The target was a DUF4406 domain-containing protein.

Target sequence: MNRIYIAGPMSGVPGLNYPEFNSVAKGLRELGYHVENPAENTPPTCGSWEGYMRLAVAQLVTCDEIHMLRGWRQSRGALVEHRLAVDLGLLVSGAPA

Starting antibody Fv, with heavy (H:) and light (L:) chains each numbered sequentially: VH: QVQLVQSGAEVKKPGASVKVSCKAFGYTFTDSVIHWVRQAPGQGLEWVGWINPDNGNTRYAQKFQGRVTMTRDTSISTAYMELSRLRSDDTAVYYCARNRLYYGEKFDSWGQGTMVTVSS VL: DIQMTQSPSSVSASVGDRVTIACQASQYYGIYANWYQQRPGKAPQLLIYADDNLQSGVPSRFSGSGSGTDFTLTINSLQPEDFATYYCQQMFASRATFGGGTKLEIK

Computed backbone of the complex, before any changes:
């Protein structure tokens, strides 16, 4: 089973963009993926960008693929995740760079 | 210049197999996924599957699962698609197309196509 | 599976006309539409990617849009070289689905 991480903007988006993350996760699971969906994470106690990024990196490094949501180029966290995914050789899908 | 050059036309009988090649020029072969798309005469485009040349991983459309095998030879920058147990409705032009890993899910370069004719 | 329903299947138009082609996805999973042009006897060529991004070298008379599951390709001021078949395409998790095509013919 291929493992895929979903990356995209959260902060500054209504509902932290959870509906978009969860919609994509549903579609990926229907295709048979094991999905690492940050919208399903327990928020870090600190609530900081760094806390979210630590969770994100821990999930991402276990994955074979990354899926980029709409608007990811405007997200500081998604830019970091994309760069790391490229450096790790993950297959990139979703919104273009 | 990026170019995908495919092998020549094939005529096959039902039950046979065909192997189409796609040689890449003008870019680092292992930096892009190669998709295969076919088009029956007078019909639309139909996705067959893809291969990642870097690691050899493949993904096939359900319709072709069990009949198609995609491979590559990185030493000559060439991808292959083999379709077995051919039927007359496999008659089509088979295209390879490039999808760059970091530039979204789009086919930005296409081979010229390979006509495969399956007839008794 | 996501299906792409493309309409119309054919259209006749005159040089200088504005033509709009529609495509609808059966489900929303944050997908984008790409658009390809195929001239008779030739391989398809990418025109528009990710709904509204013009591929390098494509004339500005081509434009695209997308919202939810509805996507359009517009050709402003149709030129003689635009007679071709046009396909919408979505990609989800590196799996592609094409619309049925729209043949654009000269009136």
């Amino acid at each position: 089973m291929n493992r895929i991480y979903i990356a995209g903007p959260m902060s500054g988006v209504p509902g932290l963009n959870y509906p978009e993350f969860n919609s994509v996760a549903k579609g990926l699971r229907e295709l048979g993926y094991h999905v690492e969906n940050p919208a399903e994470n327990t928020p870090p106690t600190c609530g900081s960008w760094e806390g979210y990024m630590r969770l994100a990196v821990a999930q991402l490094v276990t994955c074979d693929e990354i899926h980029m949501l709409r608007g990811w180029r405007q997200s500081r966290g998604a830019l970091v995740e994309h760069r790391l995914a490229v450096d790790l050789g993950l297959l990139v899908s979703g919104a273009p760079a | 210049q990026v170019q995908l050059v495919q092998s020549g036309a094939e005529v096959k009988k039902p039950g046979a197999s065909v192997k189409v090649s796609c040689k890449a020029f003008g870019y680092t072969f292992t930096d892009s996924v190669i998709h295969w798309v076919r088009q029956a005469p007078g019909q639309g485009l139909e996705w067959v599957g893809w291969i990642n040349p870097d690691n050899g991983n493949t993904r096939y459309a359900q319709k072709f699962q069990g009949r198609v095998t995609m491979t590559r030879d990185t030493s000559i920058s060439t991808a292959y698609m083999e379709l077995s147990r051919l039927r007359s409705d496999d008659t089509a032009v088979y295209y390879c197309a490039r999808n760059r890993l970091y530039y979204g899910e789009k086919f930005d370069s296409w081979g010229q196509g390979t006509m495969v004719t399956v007839s008794s | 599976d996501i299906q792409m329903t493309q309409s119309p299947s054919s259209v006749s138009a005159s040089v200088g006309d504005r033509v709009t082609i529609a495509c609808q996805a059966s489900q929303y999973y944050g997908i984008y539409a790409n658009w390809y042009q195929q001239r008779p006897g030739k391989a398809p060529q990418l025109l528009i990617y990710a709904d509204d991004n013009l591929q390098s070298g494509v004339p500005s008379r081509f434009s695209g849009s997308g919202s939810g599951t509805d996507f359009t390709l517009t050709i402003n001021s149709l030129q003689p070289e635009d007679f071709a078949t046009y396909y919408c395409q979505q990609m989800f998790a590196s799996r592609a689905t094409f619309g049925g095509g729209t043949k654009l013919e000269i009136k």

All structures here were computed, so read every binding outcome as a prediction rather than a measurement.

## L:Phe92Tyr

L:Phe92Tyr, in CDR-L3, was inferior to the starting design by the score. The phenylalanine had nestled against a largely nonpolar patch formed by target Val24, Gly27, Leu28, Leu31 and His67. Tyrosine hydrogen-bonded to the backbone at Gly27 and Leu28 of that patch but gave up Val24 and His67. The new bonds apparently did not repay the lost packing and the cost of burying a hydroxyl.

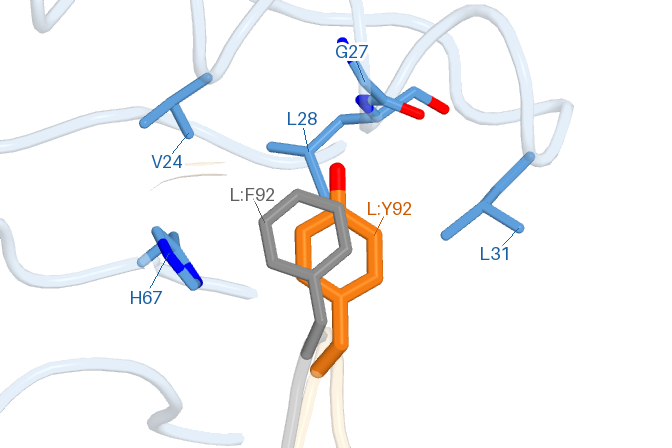
L:Phe92Tyr, with the old side chain in gray, the new one in orange, and target Val24, Gly27, Leu28, Leu31 and His67 in blue. Only one of the repeated predictions is pictured each time, with dashes for its possible hydrogen bonds; the description keeps to bonds found in a majority of the models.

## H:Tyr103Glu

The CDR-H3 mutation H:Tyr103Glu was predicted to be advantageous, and this mutant became the incumbent. Tyrosine had only grazed target Pro96, and glutamate made similarly faint contact with target Pro96 and Ala97. A charged side chain may suit this marginal position better than an aromatic ring, but the contacts did not explain the gain.

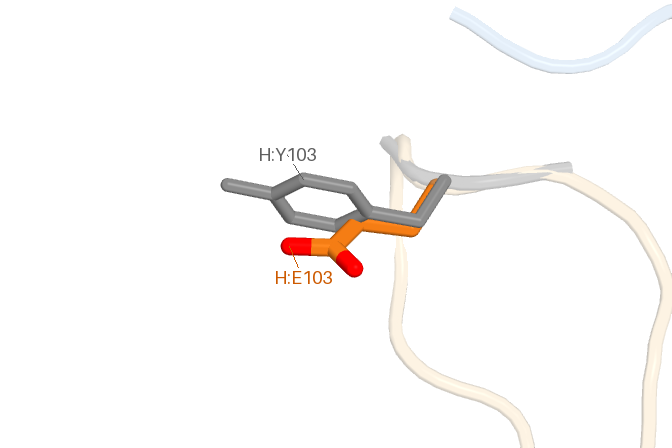
Close-up of H:Tyr103Glu, with no target residue near enough to draw.

## L:Ile31Gly

L:Ile31Gly, in CDR-L1, was superior by the score and was carried forward. Both residues hydrogen-bonded to target Arg70 through their backbone, so the differences lay nearby. L:Gly30 gained its own backbone bond to that arginine, L:Tyr32 bonded to the backbone of target Ala95, and L:Tyr29 settled against target Glu30, although L:Tyr28 lost a backbone bond to target Ser23. Glycine's conformational freedom probably let the loop fit more closely.

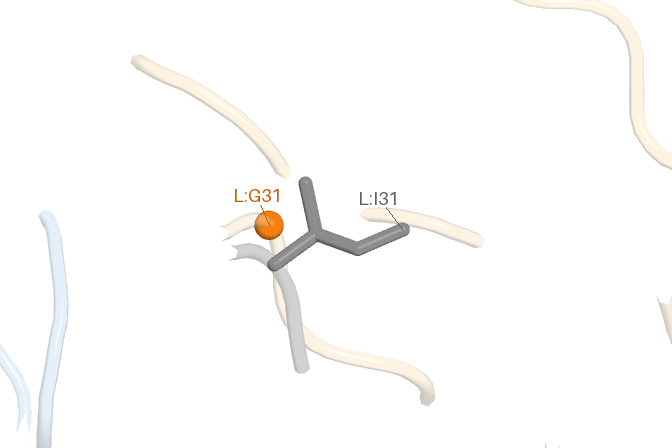
The L:Ile31Gly site, with no target residue within drawing range.

## L:Gly30Ala

Next door, L:Gly30Ala was predicted to be harmful. The glycine's backbone hydrogen bond to target Arg70 disappeared, and alanine merely brushed target Glu20, Val24 and Arg70. Even a methyl group restricts backbone angles, and here it may have turned the loop away from the arginine without adding useful packing.

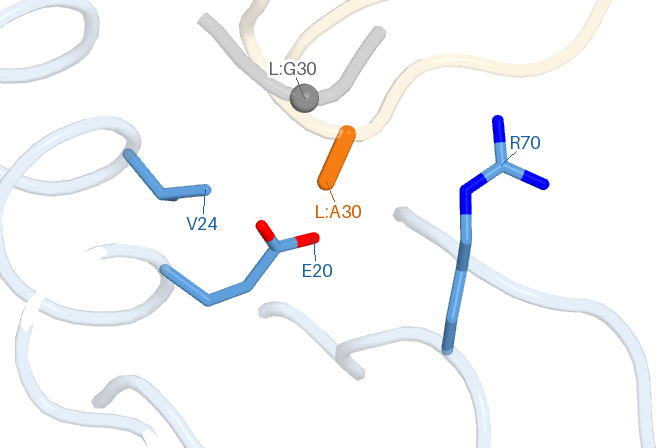
L:Gly30Ala beside target Glu20, Val24 and Arg70.

## L:Phe92Val

By the score, L:Phe92Val was inferior to the incumbent. Valine made only glancing contact with target Leu28, Leu31 and Tyr33, and the antibody shifted on the target. L:Ile2 and L:Gln27 picked up target Leu31, while H:Arg59 lost its hydrogen bond to target Tyr33 and L:Tyr29 let go of target Glu30. Valine was probably too short to cover the surface that the ring had occupied.

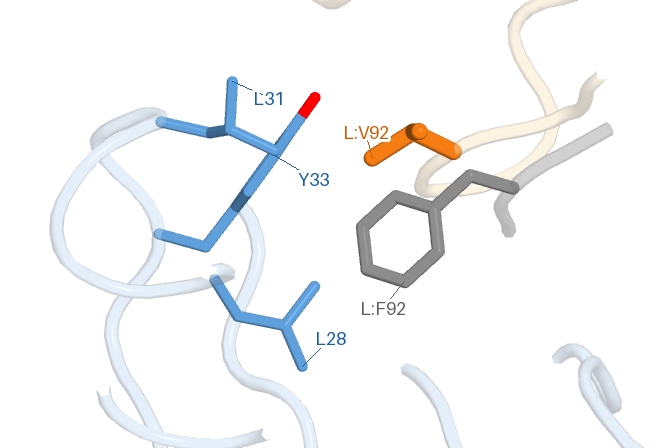
L:Phe92Val with target Leu28, Leu31 and Tyr33, the previous binder superimposed on the new pose.

## H:Gly104Pro

Introducing H:Gly104Pro into CDR-H3 was predicted to be damaging. Proline rested against target Pro96, which glycine had hardly reached, and L:Tyr32 also gained contact there. However, CDR-L1 lost the hydrogen bonds from L:Gly30 and L:Tyr32 to target Arg70, along with the packing of L:Tyr29 against target Glu30. The extra bulk seems to have bought local contact at the light chain's expense.

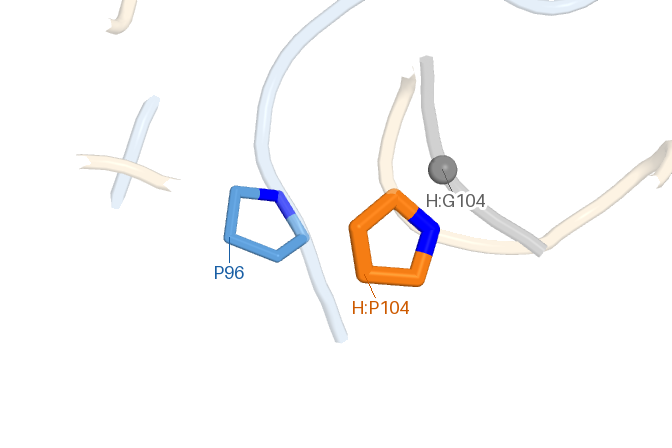
H:Gly104Pro next to target Pro96.

## L:Phe92Met

The L:Phe92Met mutant was inferior by the score. Methionine retained target Leu28 and His67 but no longer lay against target Val24, Gly27 or Leu31. Hydrophobicity alone appeared insufficient, since the slender, flexible chain covered less of the patch than the flat ring had.

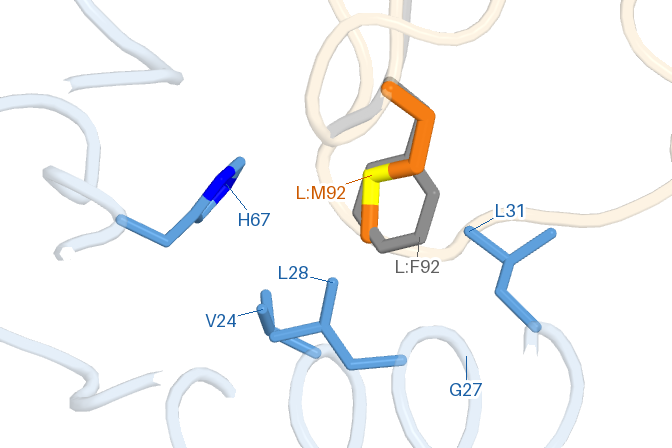
L:Phe92Met among target Val24, Gly27, Leu28, Leu31 and His67.

## H:Glu105Phe

H:Glu105Phe, in CDR-H3, was predicted to be severely damaging. Glutamate had lain against target Ser93 and hydrogen-bonded to the backbone of target Gly94. Phenylalanine, whose side chain cannot make that bond, contacted target Pro96 instead. H:Leu101 gained a backbone pairing with target Val92, but L:Gly30 and L:Tyr32 lost their bonds to target Arg70. The large penalty plausibly combined a missing polar anchor with a disturbed CDR-L1.

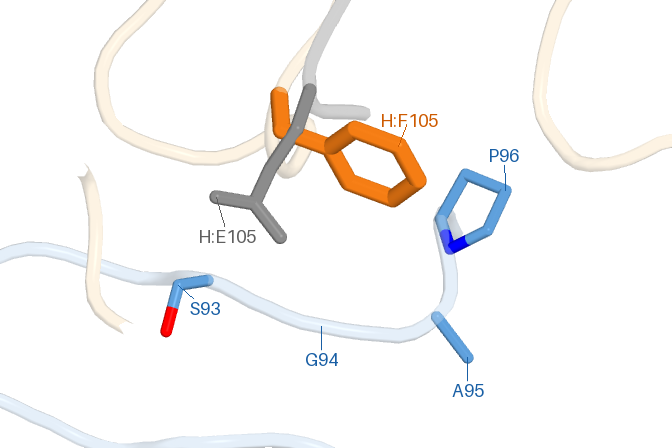
H:Glu105Phe alongside target Ser93, Gly94, Ala95 and Pro96.

## L:Phe92Trp

Enlarging the ring with L:Phe92Trp gave a mutant that was far inferior by the score. Of the original target patch, tryptophan kept only Leu31, and the binding pose moved. Although L:Ile2, L:Gln27 and L:Tyr29 found new packing, the hydrogen bonds from H:Arg59 to target Tyr33 and from L:Tyr29 to target Glu30 broke. The indole was probably too large to sit where the phenyl ring had.

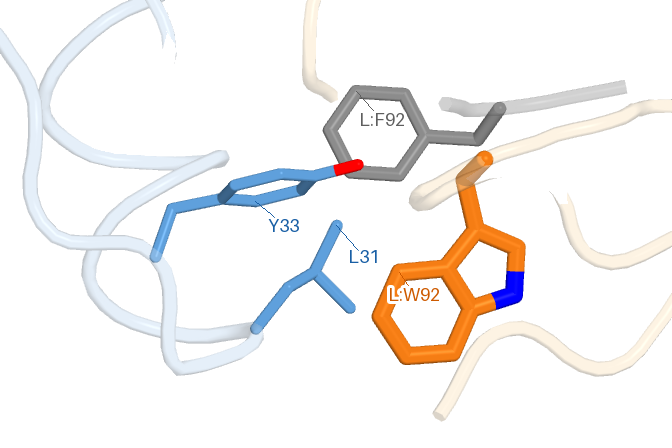
L:Phe92Trp with target Leu31 and Tyr33, the previous binder overlaid on the new pose.

## L:Gly31Ser

L:Gly31Ser was predicted to be harmful, so glycine stayed. Serine preserved the backbone bond to target Arg70, yet L:Tyr32 lost its bonds to the backbone of target Arg70 and Ala95, and L:Tyr29 no longer leaned on target Glu30. With isoleucine and serine both trailing glycine, the loop seemed to fit best without a side chain here.

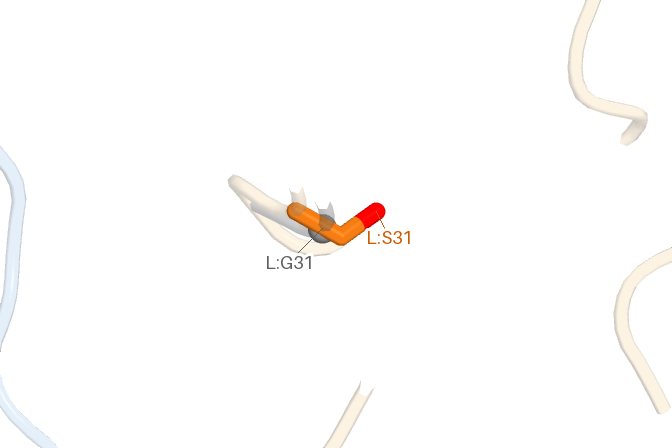
Close-up of L:Gly31Ser, with no target residue close enough to appear.

## H:Glu105Ser

Shortening the side chain through H:Glu105Ser was inferior by the score. Serine only skimmed target Ser93 and Gly94, without glutamate's hydrogen bond. H:Leu101 gained contacts with target Leu91 and Val92, but H:Tyr102, L:Tyr28 and L:Tyr29 each lost some packing. Taken with the phenylalanine mutant, this suggested that the position needed reach as well as polarity.

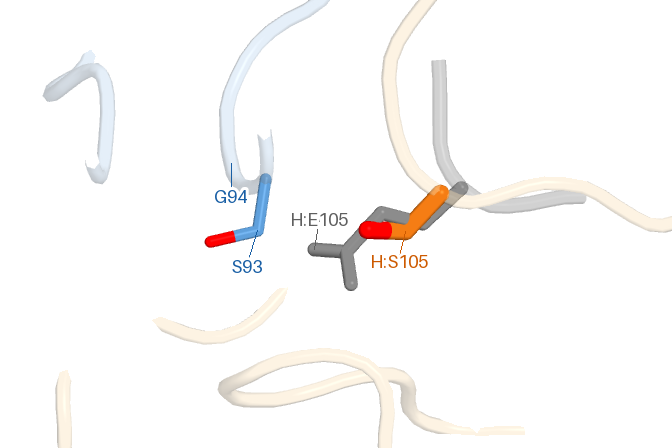
H:Glu105Ser near target Ser93 and Gly94.

## L:Phe92Ile

The mutation L:Phe92Ile was predicted to be very harmful. Isoleucine touched target Leu28 and Tyr33, abandoning the rest of phenylalanine's patch. As with valine, L:Ile2 and L:Gln27 moved onto target Leu31, while H:Arg59 and L:Tyr29 lost their hydrogen bonds to target Tyr33 and Glu30, respectively. A beta-branched shape seemed a poor match, though the contacts did not show why isoleucine cost more than valine.

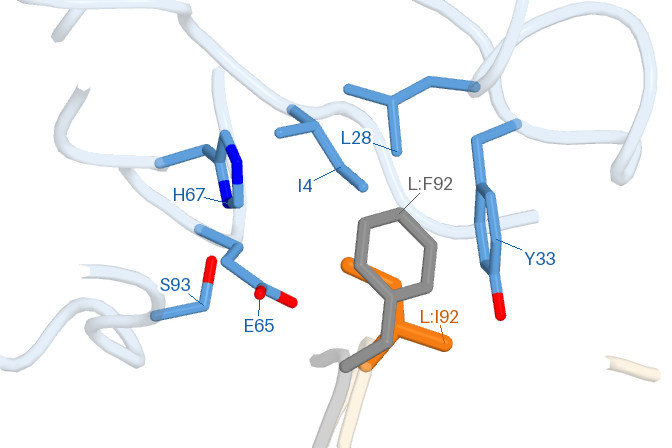
L:Phe92Ile with target Ile4, Leu28, Tyr33, Glu65, His67 and Ser93, the previous binder aligned onto the new pose.

## L:Tyr49Ile

In the light-chain framework, L:Tyr49Ile was far inferior to the incumbent by the score. Both side chains sat against target Pro96. Elsewhere, L:Tyr32 gained contacts with target Gly94 and Pro96, while H:Tyr102 lost its packing with target Val92, L:Tyr28 with target Ser23, and L:Tyr29 with target Glu30. Aromatic rings pair well with proline, and this one may have helped position the wider interface, but the local contact alone did not account for so large a drop.

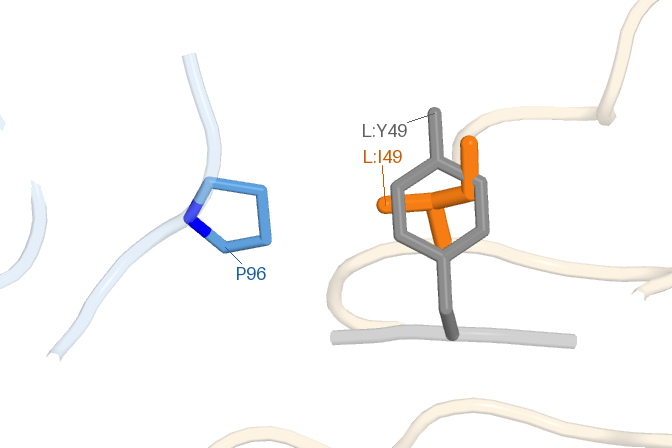
L:Tyr49Ile beside target Pro96.

## L:Ser94His

L:Ser94His, in CDR-L3, was predicted to be helpful and joined H:Tyr103Glu and L:Ile31Gly in the incumbent. Serine had scarcely reached target Leu91 and Ser93. Histidine pressed against both and hydrogen-bonded to the backbone of target Val92 between them. Meanwhile, packing against target Tyr33 passed from L:Ala93 to H:Arg59. The imidazole likely suited this strand because it offered a flat face to the side chains and a polar nitrogen to the backbone.

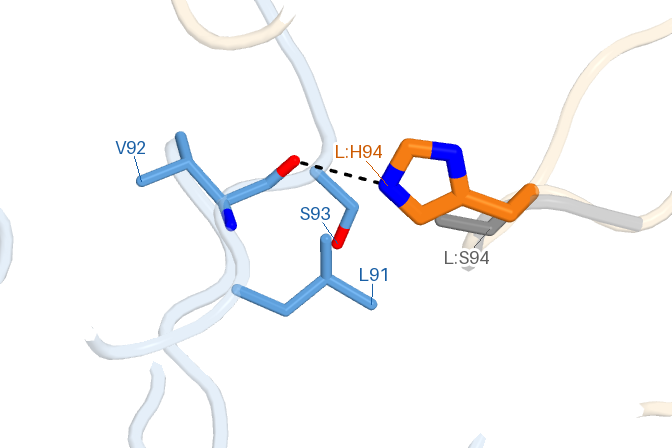
L:Ser94His with target Leu91, Val92 and Ser93.

## H:Arg59Ile

The CDR-H2 mutation H:Arg59Ile was predicted to be tolerated, with about the same standing as the incumbent, and was not kept. Arginine had formed a salt bridge with target Glu65 and both touched and hydrogen-bonded to target Tyr33. Isoleucine made no lasting contact, but L:Arg95 took up both interactions with that tyrosine, and L:Tyr29 reached target Lys26. This compensation may explain why a well-connected residue was replaceable.

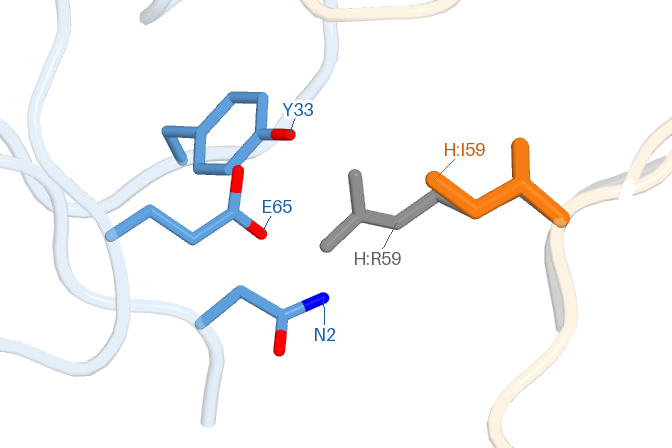
H:Arg59Ile with target Asn2, Tyr33 and Glu65.

## H:Gly104Gln

Relative to the incumbent, H:Gly104Gln was inferior by the score. Glycine had lightly brushed target Gly94 and Pro96, whereas glutamine made fuller contact with the proline. H:Arg59 also lost its packing against target Tyr33. As with H:Gly104Pro, more contact here brought no benefit, suggesting that the loop favored glycine's small size or flexibility.

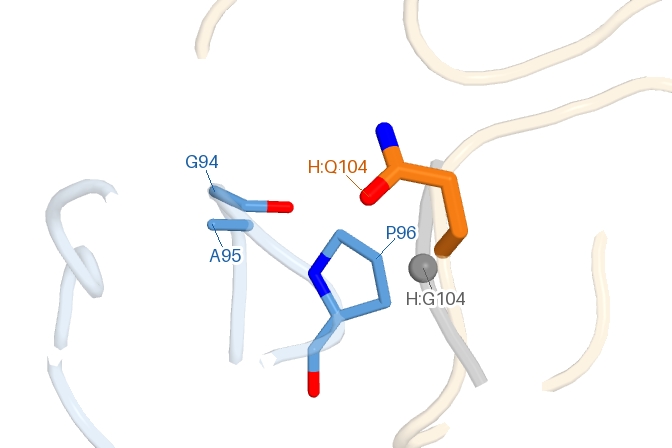
H:Gly104Gln near target Gly94, Ala95 and Pro96.

## L:Tyr32Ser

L:Tyr32Ser, in CDR-L1, was predicted to be harmless but brought no clear gain, so the incumbent stood. Tyrosine had hydrogen-bonded to the backbone of target Met68, Arg70 and Ala95 and lain across target Arg70, Gly94 and Ala95. Serine kept just a faint touch on the arginine. The contacts did not explain why losing so much mattered so little.

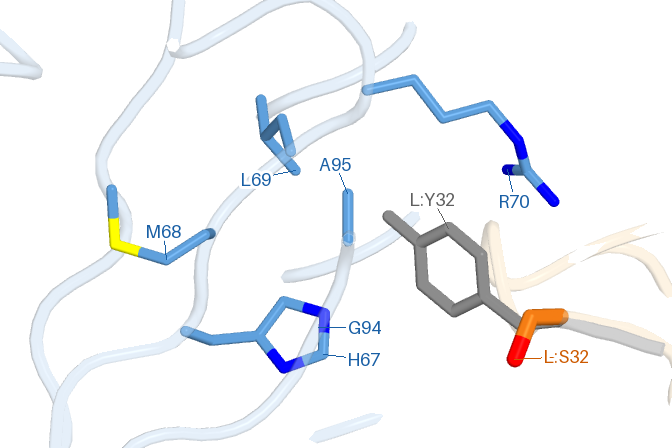
L:Tyr32Ser with target His67, Met68, Leu69, Arg70, Gly94 and Ala95.

## What the predictions favored

The best design combined H:Tyr103Glu, L:Ile31Gly and L:Ser94His. It was far superior to the start by the score, and its interface was modeled with confidence.

Final sequence: VH: QVQLVQSGAEVKKPGASVKVSCKAFGYTFTDSVIHWVRQAPGQGLEWVGWINPDNGNTRYAQKFQGRVTMTRDTSISTAYMELSRLRSDDTAVYYCARNRLYEGEKFDSWGQGTMVTVSS VL: DIQMTQSPSSVSASVGDRVTIACQASQYYGGYANWYQQRPGKAPQLLIYADDNLQSGVPSRFSGSGSGTDFTLTINSLQPEDFATYYCQQMFAHRATFGGGTKLEIK

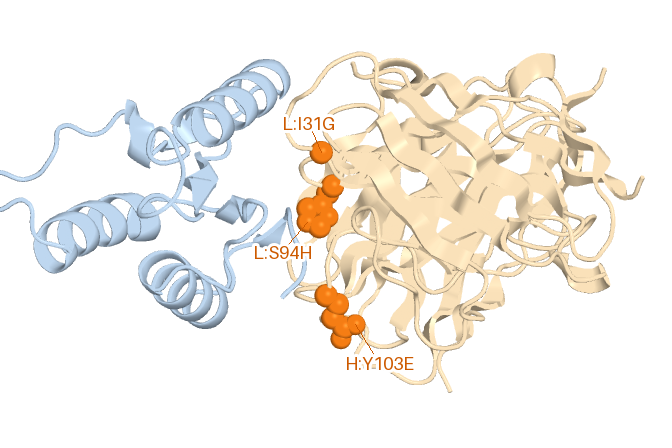
The whole final complex, with the target in pale blue, the binder in pale orange and the side chains that differ from the start as orange spheres.

The predictions favored phenylalanine at L:92, against target Val24, Gly27, Leu28, Leu31 and His67, over every alternative tried. Along the target's C-terminal stretch, they favored histidine at L:94 for Leu91 through Ser93, glutamate at H:105 for the backbone of Gly94, and tyrosine at L:49 for Pro96. Glycine was preferred at L:30 and L:31, where the loop backbone engaged target Arg70, and also at H:104. At the peripheral H:103, glutamate did better than tyrosine.

H:Arg59 and L:Tyr32 each accepted a substitution despite their extensive contacts. Other modeled interactions were never tested by mutation, including L:Asp51 with target Arg70, H:Trp50 with target Leu91, and L:Tyr28 and L:Tyr29 along the target helix.

On these predictions, the changes most worth avoiding were tryptophan or isoleucine at L:92, phenylalanine at H:105 and isoleucine at L:49. Smaller penalties came from the other replacements at L:92, shortening H:Glu105 to serine and adding side chains to those loop glycines. Overall, the models favored a closely fitted ring on the target's nonpolar patch, polar side chains long enough to reach its backbone, and glycine where the loops appeared to need room.